Changing a minibinder against a Nostocales NTPase-associated protein, step by step

The target was a NACHT-NTPase and P-loop NTPases N-terminal domain-containing protein from Nostocales, possibly a single domain of it: MAIDVAILTKELVDFLAPIIPFLEETTKRVVAGEAIKRFGTTVWGQAQSLWTKLQPKMEAKPSLQEAVKDLAQDPADEDAQAALRHQLKKLLTEDAILAAEVARFWQEAKLVNVSVIASGNNSVATSGSVSGIINTGDNNTNVMGTK

The starting design was a minibinder of 94 residues: SIEARILRFMIKIAIENLKFLTSLVGFDDEEVYEDIKKNMKEIENRYKNVAEKAKSDPELREALKELKILYKELKKHFKLFKKKFKEAKEEKNQ

Computed backbone of the complex, before any changes:
């Protein structure tokens, strides 16, 4: 499977940017509670699992650590996001094994998120990525599938 | 088999999250606890559905072997998390 690292990186940064402040402080129980309440168990668990895969590689790259710190202080800062995209793209371009692992993980995460929304589980309603479009019924009008 | 793929991923993420929360000293957030219970119930419902379909689907029966192991592991970690959560709540009520 060919991996478009640029597209992967953009999607990962878009997903992680609002969550990174909580990921940096994740060892504090108050921060963990706030993160789960804000993003939901599913999104937070995915972000944390992704972070665990990336963090050891990021610790070896000071420029990437700096981009993460800058973004954590202001997640909406477009320059900080661009810096993180640049550094993350370099990392994933240099490490094909990591890139493949992260790409596979991300595809599964997106698939799960869609499936959970389609099931009508309200726990997904706190996810920032799907706020505003919530199907609370057990309705057969599934966006993913027409049969 | 896509249903099995989704369930496997959900279980693996849930295990990681439970291990993380169990490692936090004094974690006692009731809203998070309730959200975790909802997630456990969703996984249980999906597991039962896969197990039922596996009765007539050999490929799904094979996938179920791994899912059984993962689901047992998940329940073990949830039990431990509940114990630690209860301990943290009792300590705070002093």

The site was mostly helical. The binder's first helix ran from a largely nonpolar patch around target Phe105 and Val112, past target Gly45 and Ser49, to target Ala32. The following loop met target Arg29 and Lys37, and the second helix reached target Thr41 and Ser115. All structures and outcomes here were computed, not measured, so real binding may differ.

Each step made substitutions in the current lead, the best binder design up to that point.

Step 1. With p.Phe9Met and p.Phe20Ala, the modelled interaction got weaker. In the binder's first helix, Met9 kept most of the old ring's partners but lost target Gln46. Binder Phe20 had rested against target Thr26, Ala32 and Gln48, whereas alanine only grazed the surface. Losing broad aromatic faces was the likely cost, though the effects could not be separated.

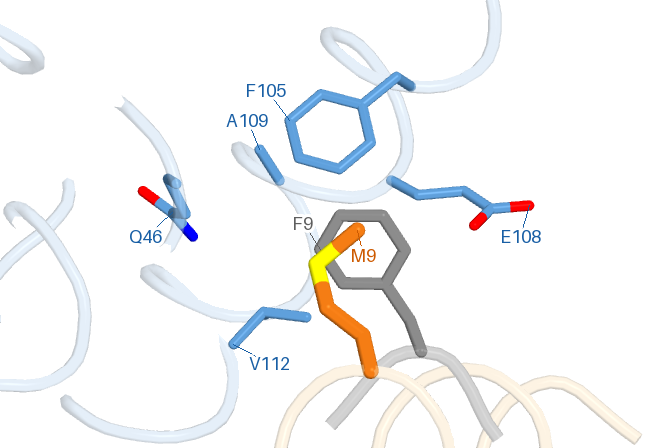
Binder p.Phe9Met, with the old side chain gray and the new one orange, beside target Gln46, Phe105 and Val112 in blue. Here and below, any dashes link polar atoms that lie close in one sampled model; the text goes by what most predictions agree on, which may be fewer bonds.

Step 2. The loop substitutions p.Leu24Ser and p.Asp29Gln were predicted to impair binding. Binder Ser24 still lay against target Arg29, but the neighbouring backbone hydrogen bond from binder Val25 disappeared. Binder Gln29 replaced a salt bridge to target Lys37 with a hydrogen bond, and a neutral amide may have suited that positive charge less well.

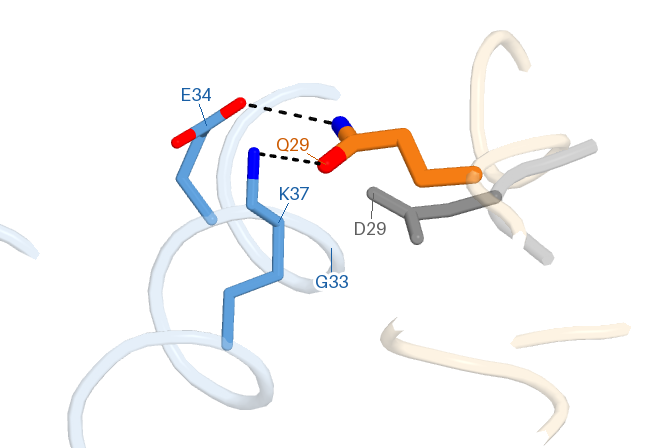
Binder p.Asp29Gln with target Gly33, Glu34 and Lys37.

Step 3. Together, p.Ile6Leu, p.Ile13Met and p.Arg46Glu were expected to reduce affinity greatly. The binder's isoleucines had covered target residues including Val112 and Phe105, and its Arg46 had hydrogen-bonded to target Ser115. The variant could not be placed reliably, so no new contacts showed whether altered shape or reversed charge mattered more.

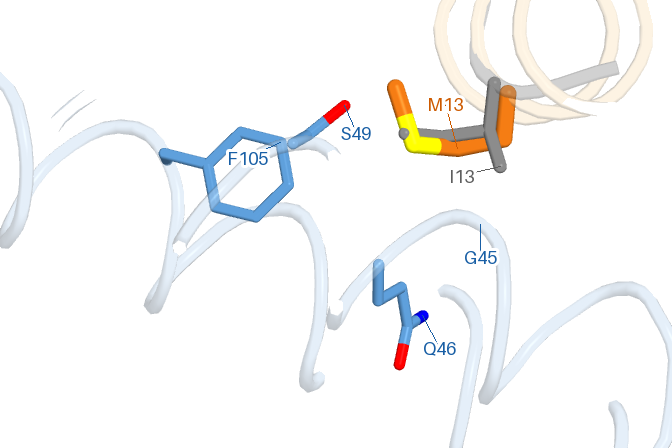
Binder p.Ile13Met near target Gly45, Gln46, Ser49 and Phe105.

Step 4. Combining p.Met10Arg, p.Gly26Ala and p.Glu42Asp weakened the modelled interaction. Binder Arg10 still touched target Val112, and the backbone hydrogen bond to target Arg29 passed from binder Val25 to Ala26. In the binder's second helix, the shorter Asp42 lost glutamate's faint contacts and Arg46 released target Ser115, suggesting that this end had loosened.

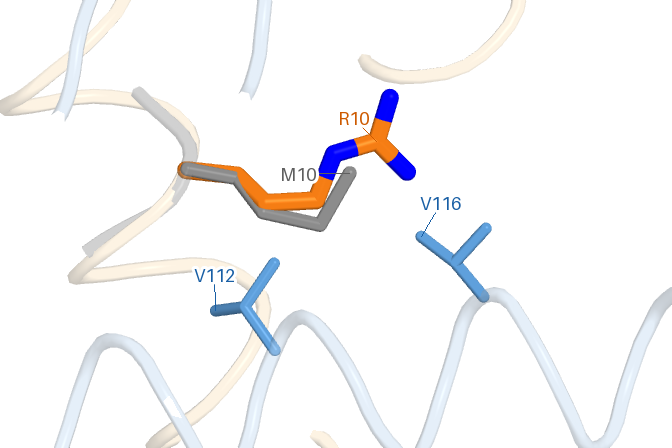
Binder p.Met10Arg beside target Val112 and Val116.

Step 5. Introducing p.Ile13Glu, p.Asp29Phe and p.Arg46Met was predicted to impair binding. Binder Glu13 took over the hydrogen bond to target Ser49 from binder Glu16. Binder Phe29 spread over target Val30, Gly33 and Lys37 but could form no salt bridge, and binder Met46 lost the bonds to target Ser115. The added packing apparently did not repay these polar losses.

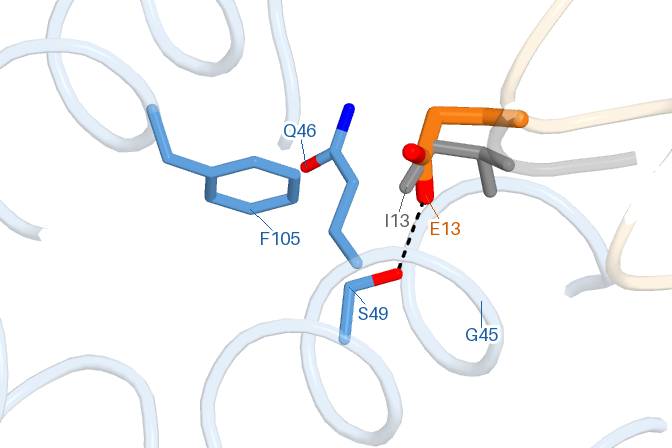
Binder p.Ile13Glu with target Gly45, Gln46, Ser49 and Phe105.

Step 6. With p.Asp35Ser and p.Asn39Glu, the modelled interaction got much stronger, and this variant became the current lead. In the binder's second helix, Ser35 gave up aspartate's hydrogen bonds to target Thr41, while Glu39 formed one where asparagine had hardly reached. Binder Ile13, Ile36 and Lys38 gained contacts with target Gln46, Thr41 and Ser123, respectively. Moving the polar anchor one helical turn may have let the binder settle more closely, but neither substitution was tested alone.

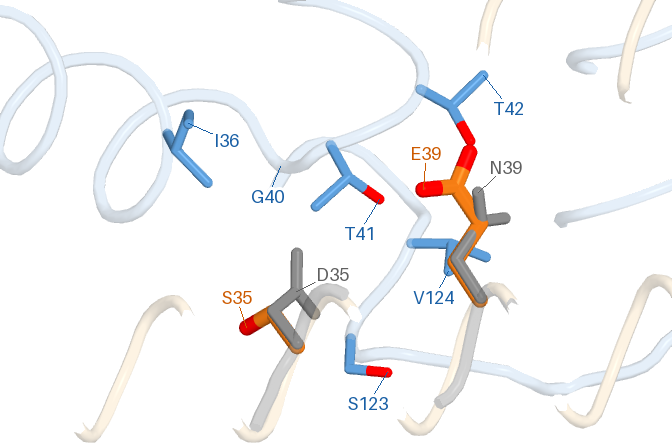
Binder p.Asp35Ser and p.Asn39Glu near target Thr41, Thr42, Ser123 and Val124.

Step 7. The set p.Glu16Lys, p.Phe20Leu and p.Leu24Asn was expected to reduce affinity sharply. Binder Lys16 lost the hydrogen bond to target Ser49, and binder Leu20 missed target Thr26, Trp44 and Gln48, which the ring had reached. Binder Asn24 bonded to the backbone of target Arg29, but binder Val25 and Phe27 let go of that residue. The losses probably added up across helix and loop.

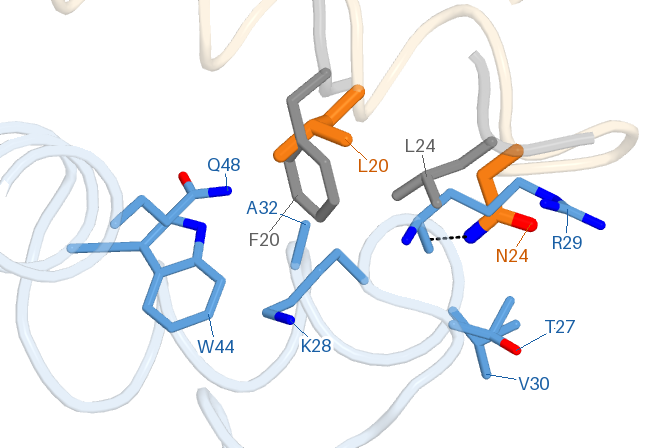
Binder p.Phe20Leu and p.Leu24Asn with target Arg29, Ala32, Trp44 and Gln48.

Step 8. After p.Phe9Asn, p.Glu16Leu and p.Phe27Gln, the modelled interaction was weaker. Binder Asn9 retained only target Val112 from the ring's broad footprint. Binder Leu16 exchanged a hydrogen bond for packing against target Gln48 and Ser49, and binder Gln27 merely brushed target Gly33. New hydrogen bonds from binder Asn17 seemed too little to offset the missing rings.

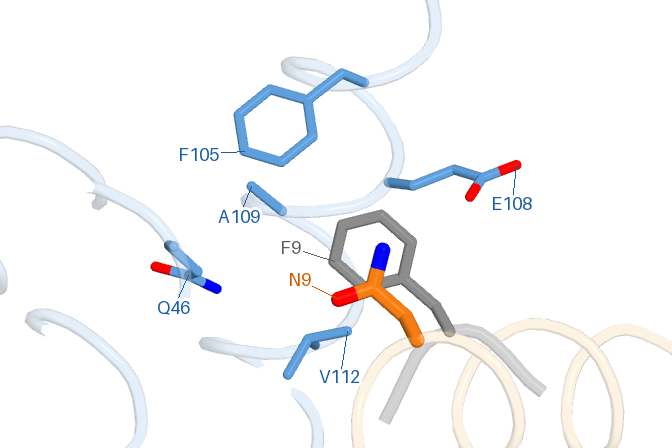
Binder p.Phe9Asn beside target Gln46, Phe105 and Val112.

Step 9. Pairing p.Phe9Val with p.Glu16Tyr was predicted to impair binding severely. No dependable arrangement of the complex emerged, leaving the cause uncertain. Valine was plausibly too short to span target Gln46, Phe105 and Val112 as the ring had, while bulky tyrosine replaced the binder's hydrogen-bond partner for target Ser49.

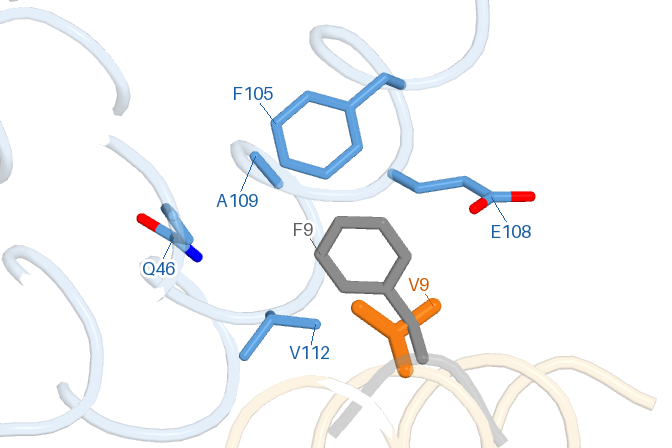
Binder p.Phe9Val with target Phe105, Glu108, Ala109 and Val112.

Step 10. The substitutions p.Ile2Asn and p.Phe27Ile left expected affinity about the same and were not kept. Near the binder's N-terminus, Asn2 largely withdrew from target Leu111. In its loop, Ile27 held target Arg29 but lost target Gly33. These contacts appeared dispensable, although new packing between binder Glu39 and target Thr41 may have compensated.

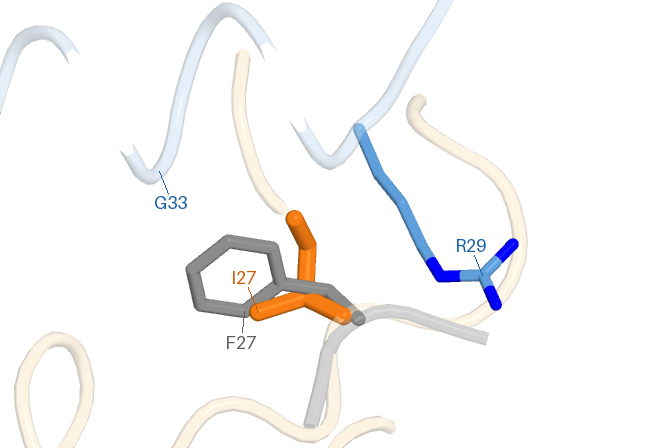
Binder p.Phe27Ile near target Arg29 and Gly33.

Step 11. With p.Met10Ala, p.Ile13Val and p.Leu24His, the modelled interaction got much weaker. Binder Ala10 no longer reached target Val112 or Val116, and binder Val13 kept target Gly45 but lost target Gln46 and Phe105. Binder His24 came away from target Arg29, and the second helix also shed contacts. Shortening neighbouring nonpolar side chains probably left the hydrophobic patch poorly filled.

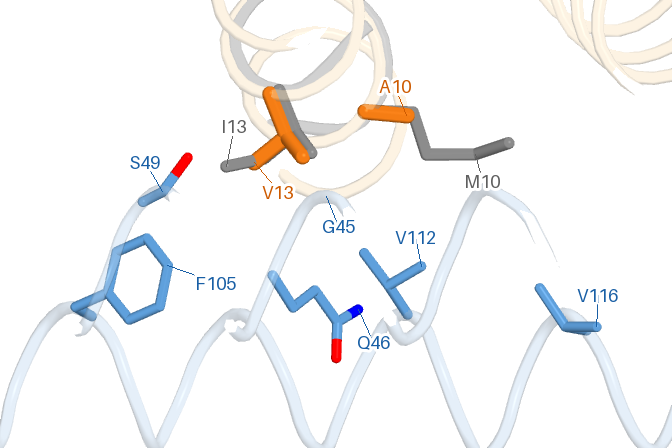
Binder p.Ile13Val and p.Met10Ala with target Gly45, Phe105, Val112 and Val116.

Step 12. Making p.Ile6Asn, p.Phe9Gly and p.Glu16Arg was expected to reduce affinity greatly. The variant's position on the target was too uncertain to assign contacts. It lacked the side chains through which binder Ile6 and Phe9 had covered target Val112, and glycine, which favors helices poorly, may also have unsettled the first helix.

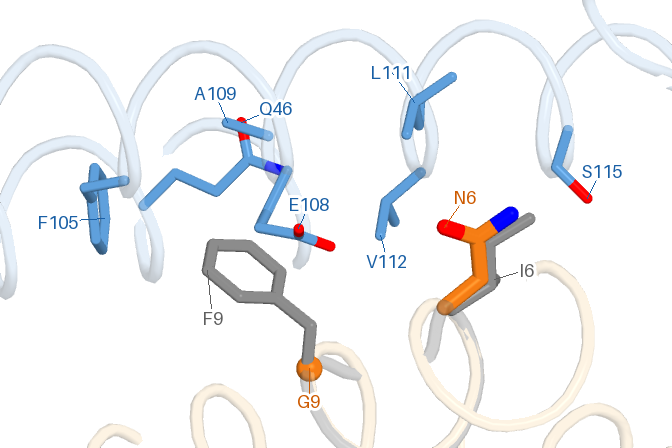
Binder p.Phe9Gly and p.Ile6Asn, overlaid on the current lead's pose, with target Phe105, Val112 and Ser115.

Step 13. The pair p.Ile13Ser and p.Phe27Glu was predicted to impair binding markedly. Binder Ser13 lost target Phe105 and only skimmed target Gly45 and Gln46. Binder Glu27 scarcely met target Arg29, despite their opposite charges. Hydrogen bonds appeared elsewhere, but seemingly could not replace the nonpolar packing.

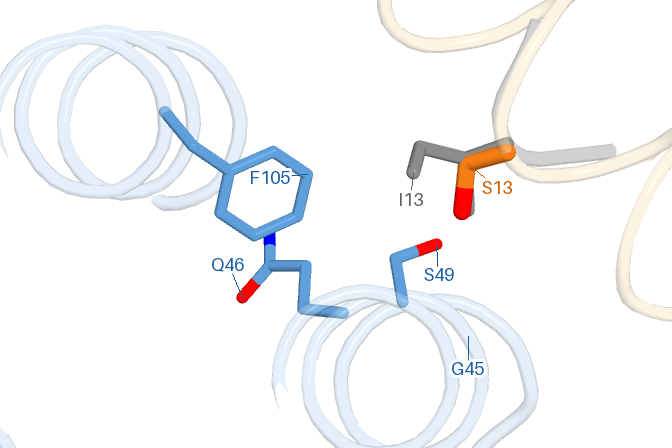
Binder p.Ile13Ser beside target Gly45, Gln46, Ser49 and Phe105.

Step 14. Following p.Ser23Gln, p.Gly26Ala and p.Phe27Tyr, the modelled interaction was essentially unchanged, and the current lead stayed. Binder position 23 made no lasting contact either way. Binder Ala26 lost glycine's backbone bond to target Arg29, while binder Tyr27 left that arginine but hydrogen-bonded to the backbone of target Gly33. Gains and losses may have cancelled.

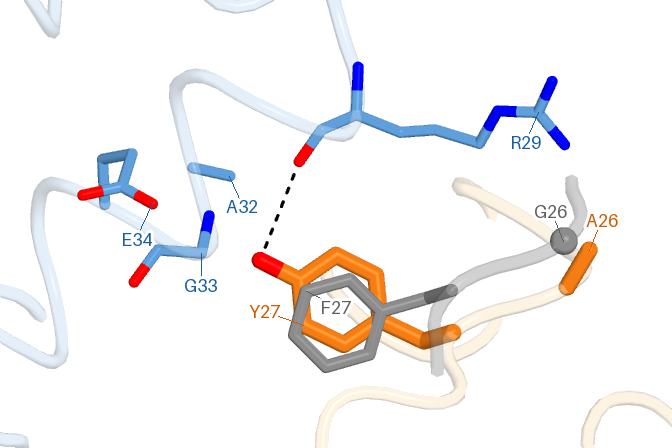
Binder p.Phe27Tyr and p.Gly26Ala near target Arg29 and Gly33.

Step 15. Together, p.Ser35Leu, p.Lys38Arg and p.Glu44Lys were predicted to improve binding, and all were carried into the current lead. Where serine had made only glancing contact, binder Leu35 nestled against target Ile36 and Lys37, and binder Val32 also reached that lysine. Binder Arg38 eased away from target Ser123, and position 44 remained off the interface. Leucine's nonpolar packing was therefore the likeliest contributor, though it was not isolated.

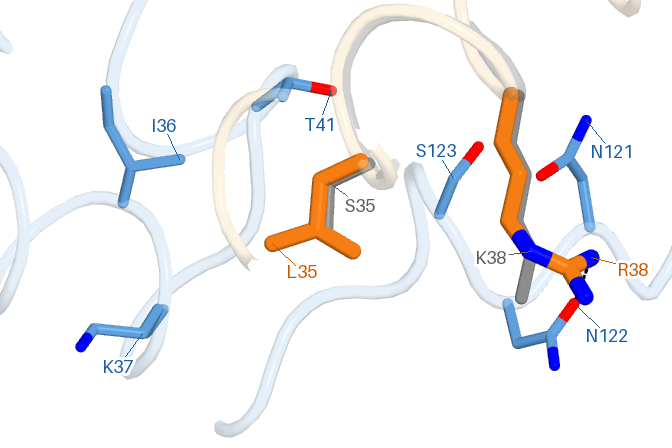
Binder p.Ser35Leu and p.Lys38Arg with target Ile36, Lys37 and Ser123.

Step 16. Adding p.Ile13Pro, p.Phe27Ile and p.Glu31Met made the modelled interaction far weaker. Binder Pro13 touched only target Gly45, and binder Ile6 and Phe9 lost contacts too, as might happen if proline distorted the helix. Binder Met31 still lay against target Lys37, while binder Ile27 hardly reached target Arg29. Since Ile27 had been tolerated in step 10, proline was the more plausible cause.

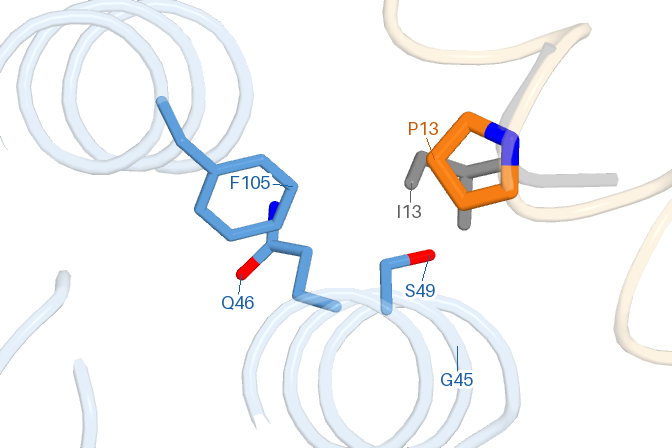
Binder p.Ile13Pro near target Gly45, Gln46, Ser49 and Phe105.

Step 17. The substitutions p.Asp29Asn and p.Glu31Leu were expected to reduce affinity. Binder Asn29 lost the salt bridge to target Lys37. Binder Leu31 stayed against that lysine, but binder Val32 and Leu35 did not. Removing both negative charges probably made this region a poorer match for the target's positive side chain.

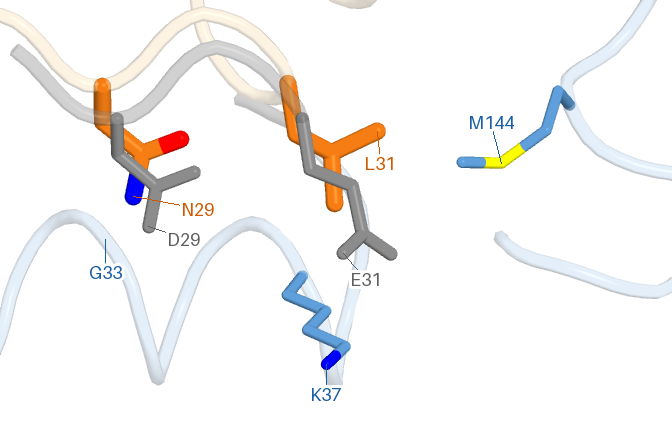
Binder p.Glu31Leu and p.Asp29Asn with target Gly33, Lys37 and Met144.

The best design overall came from step 15: SIEARILRFMIKIAIENLKFLTSLVGFDDEEVYELIKREMKEIKNRYKNVAEKAKSDPELREALKELKILYKELKKHFKLFKKKFKEAKEEKNQ

It combined steps 6 and 15, differing from the start by p.Asp35Leu, p.Lys38Arg, p.Asn39Glu and p.Glu44Lys. Its interface was predicted with confidence, and its modelled interaction was much stronger than that of the starting design.

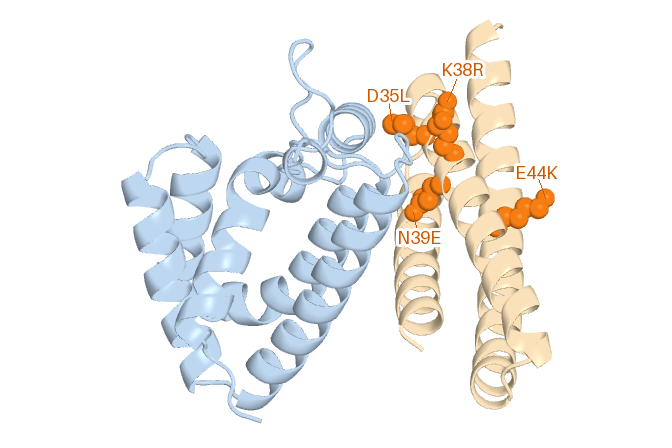
The whole final complex, with the target pale blue, the binder pale orange and the side chains that differ from the start as orange spheres.

For this target, the predictions favored a first helix with substantial nonpolar side chains: binder Ile6, Phe9, Met10 and Ile13 over the patch around target Phe105 and Val112, and binder Phe20 beside target Ala32 and Gln48. Every variant altering binder position 9, 13 or 20 fared worse, although each carried other substitutions. The favored polar partners were binder Glu16 for target Ser49, an acidic binder Asp29 for target Lys37, and binder Arg46 for target Ser115.

The predicted gains came from the binder's second helix, with leucine at position 35 against target Ile36 and Lys37, and glutamate at 39, although its hydrogen bond to target Thr41 was not among the final design's main contacts. Binder positions 2 and 23 looked permissive, and position 27 could accept isoleucine or tyrosine. The predictions argued against shrinking the first helix's nonpolar face or making it polar, putting glycine or proline there, and removing the negative charge beside target Lys37.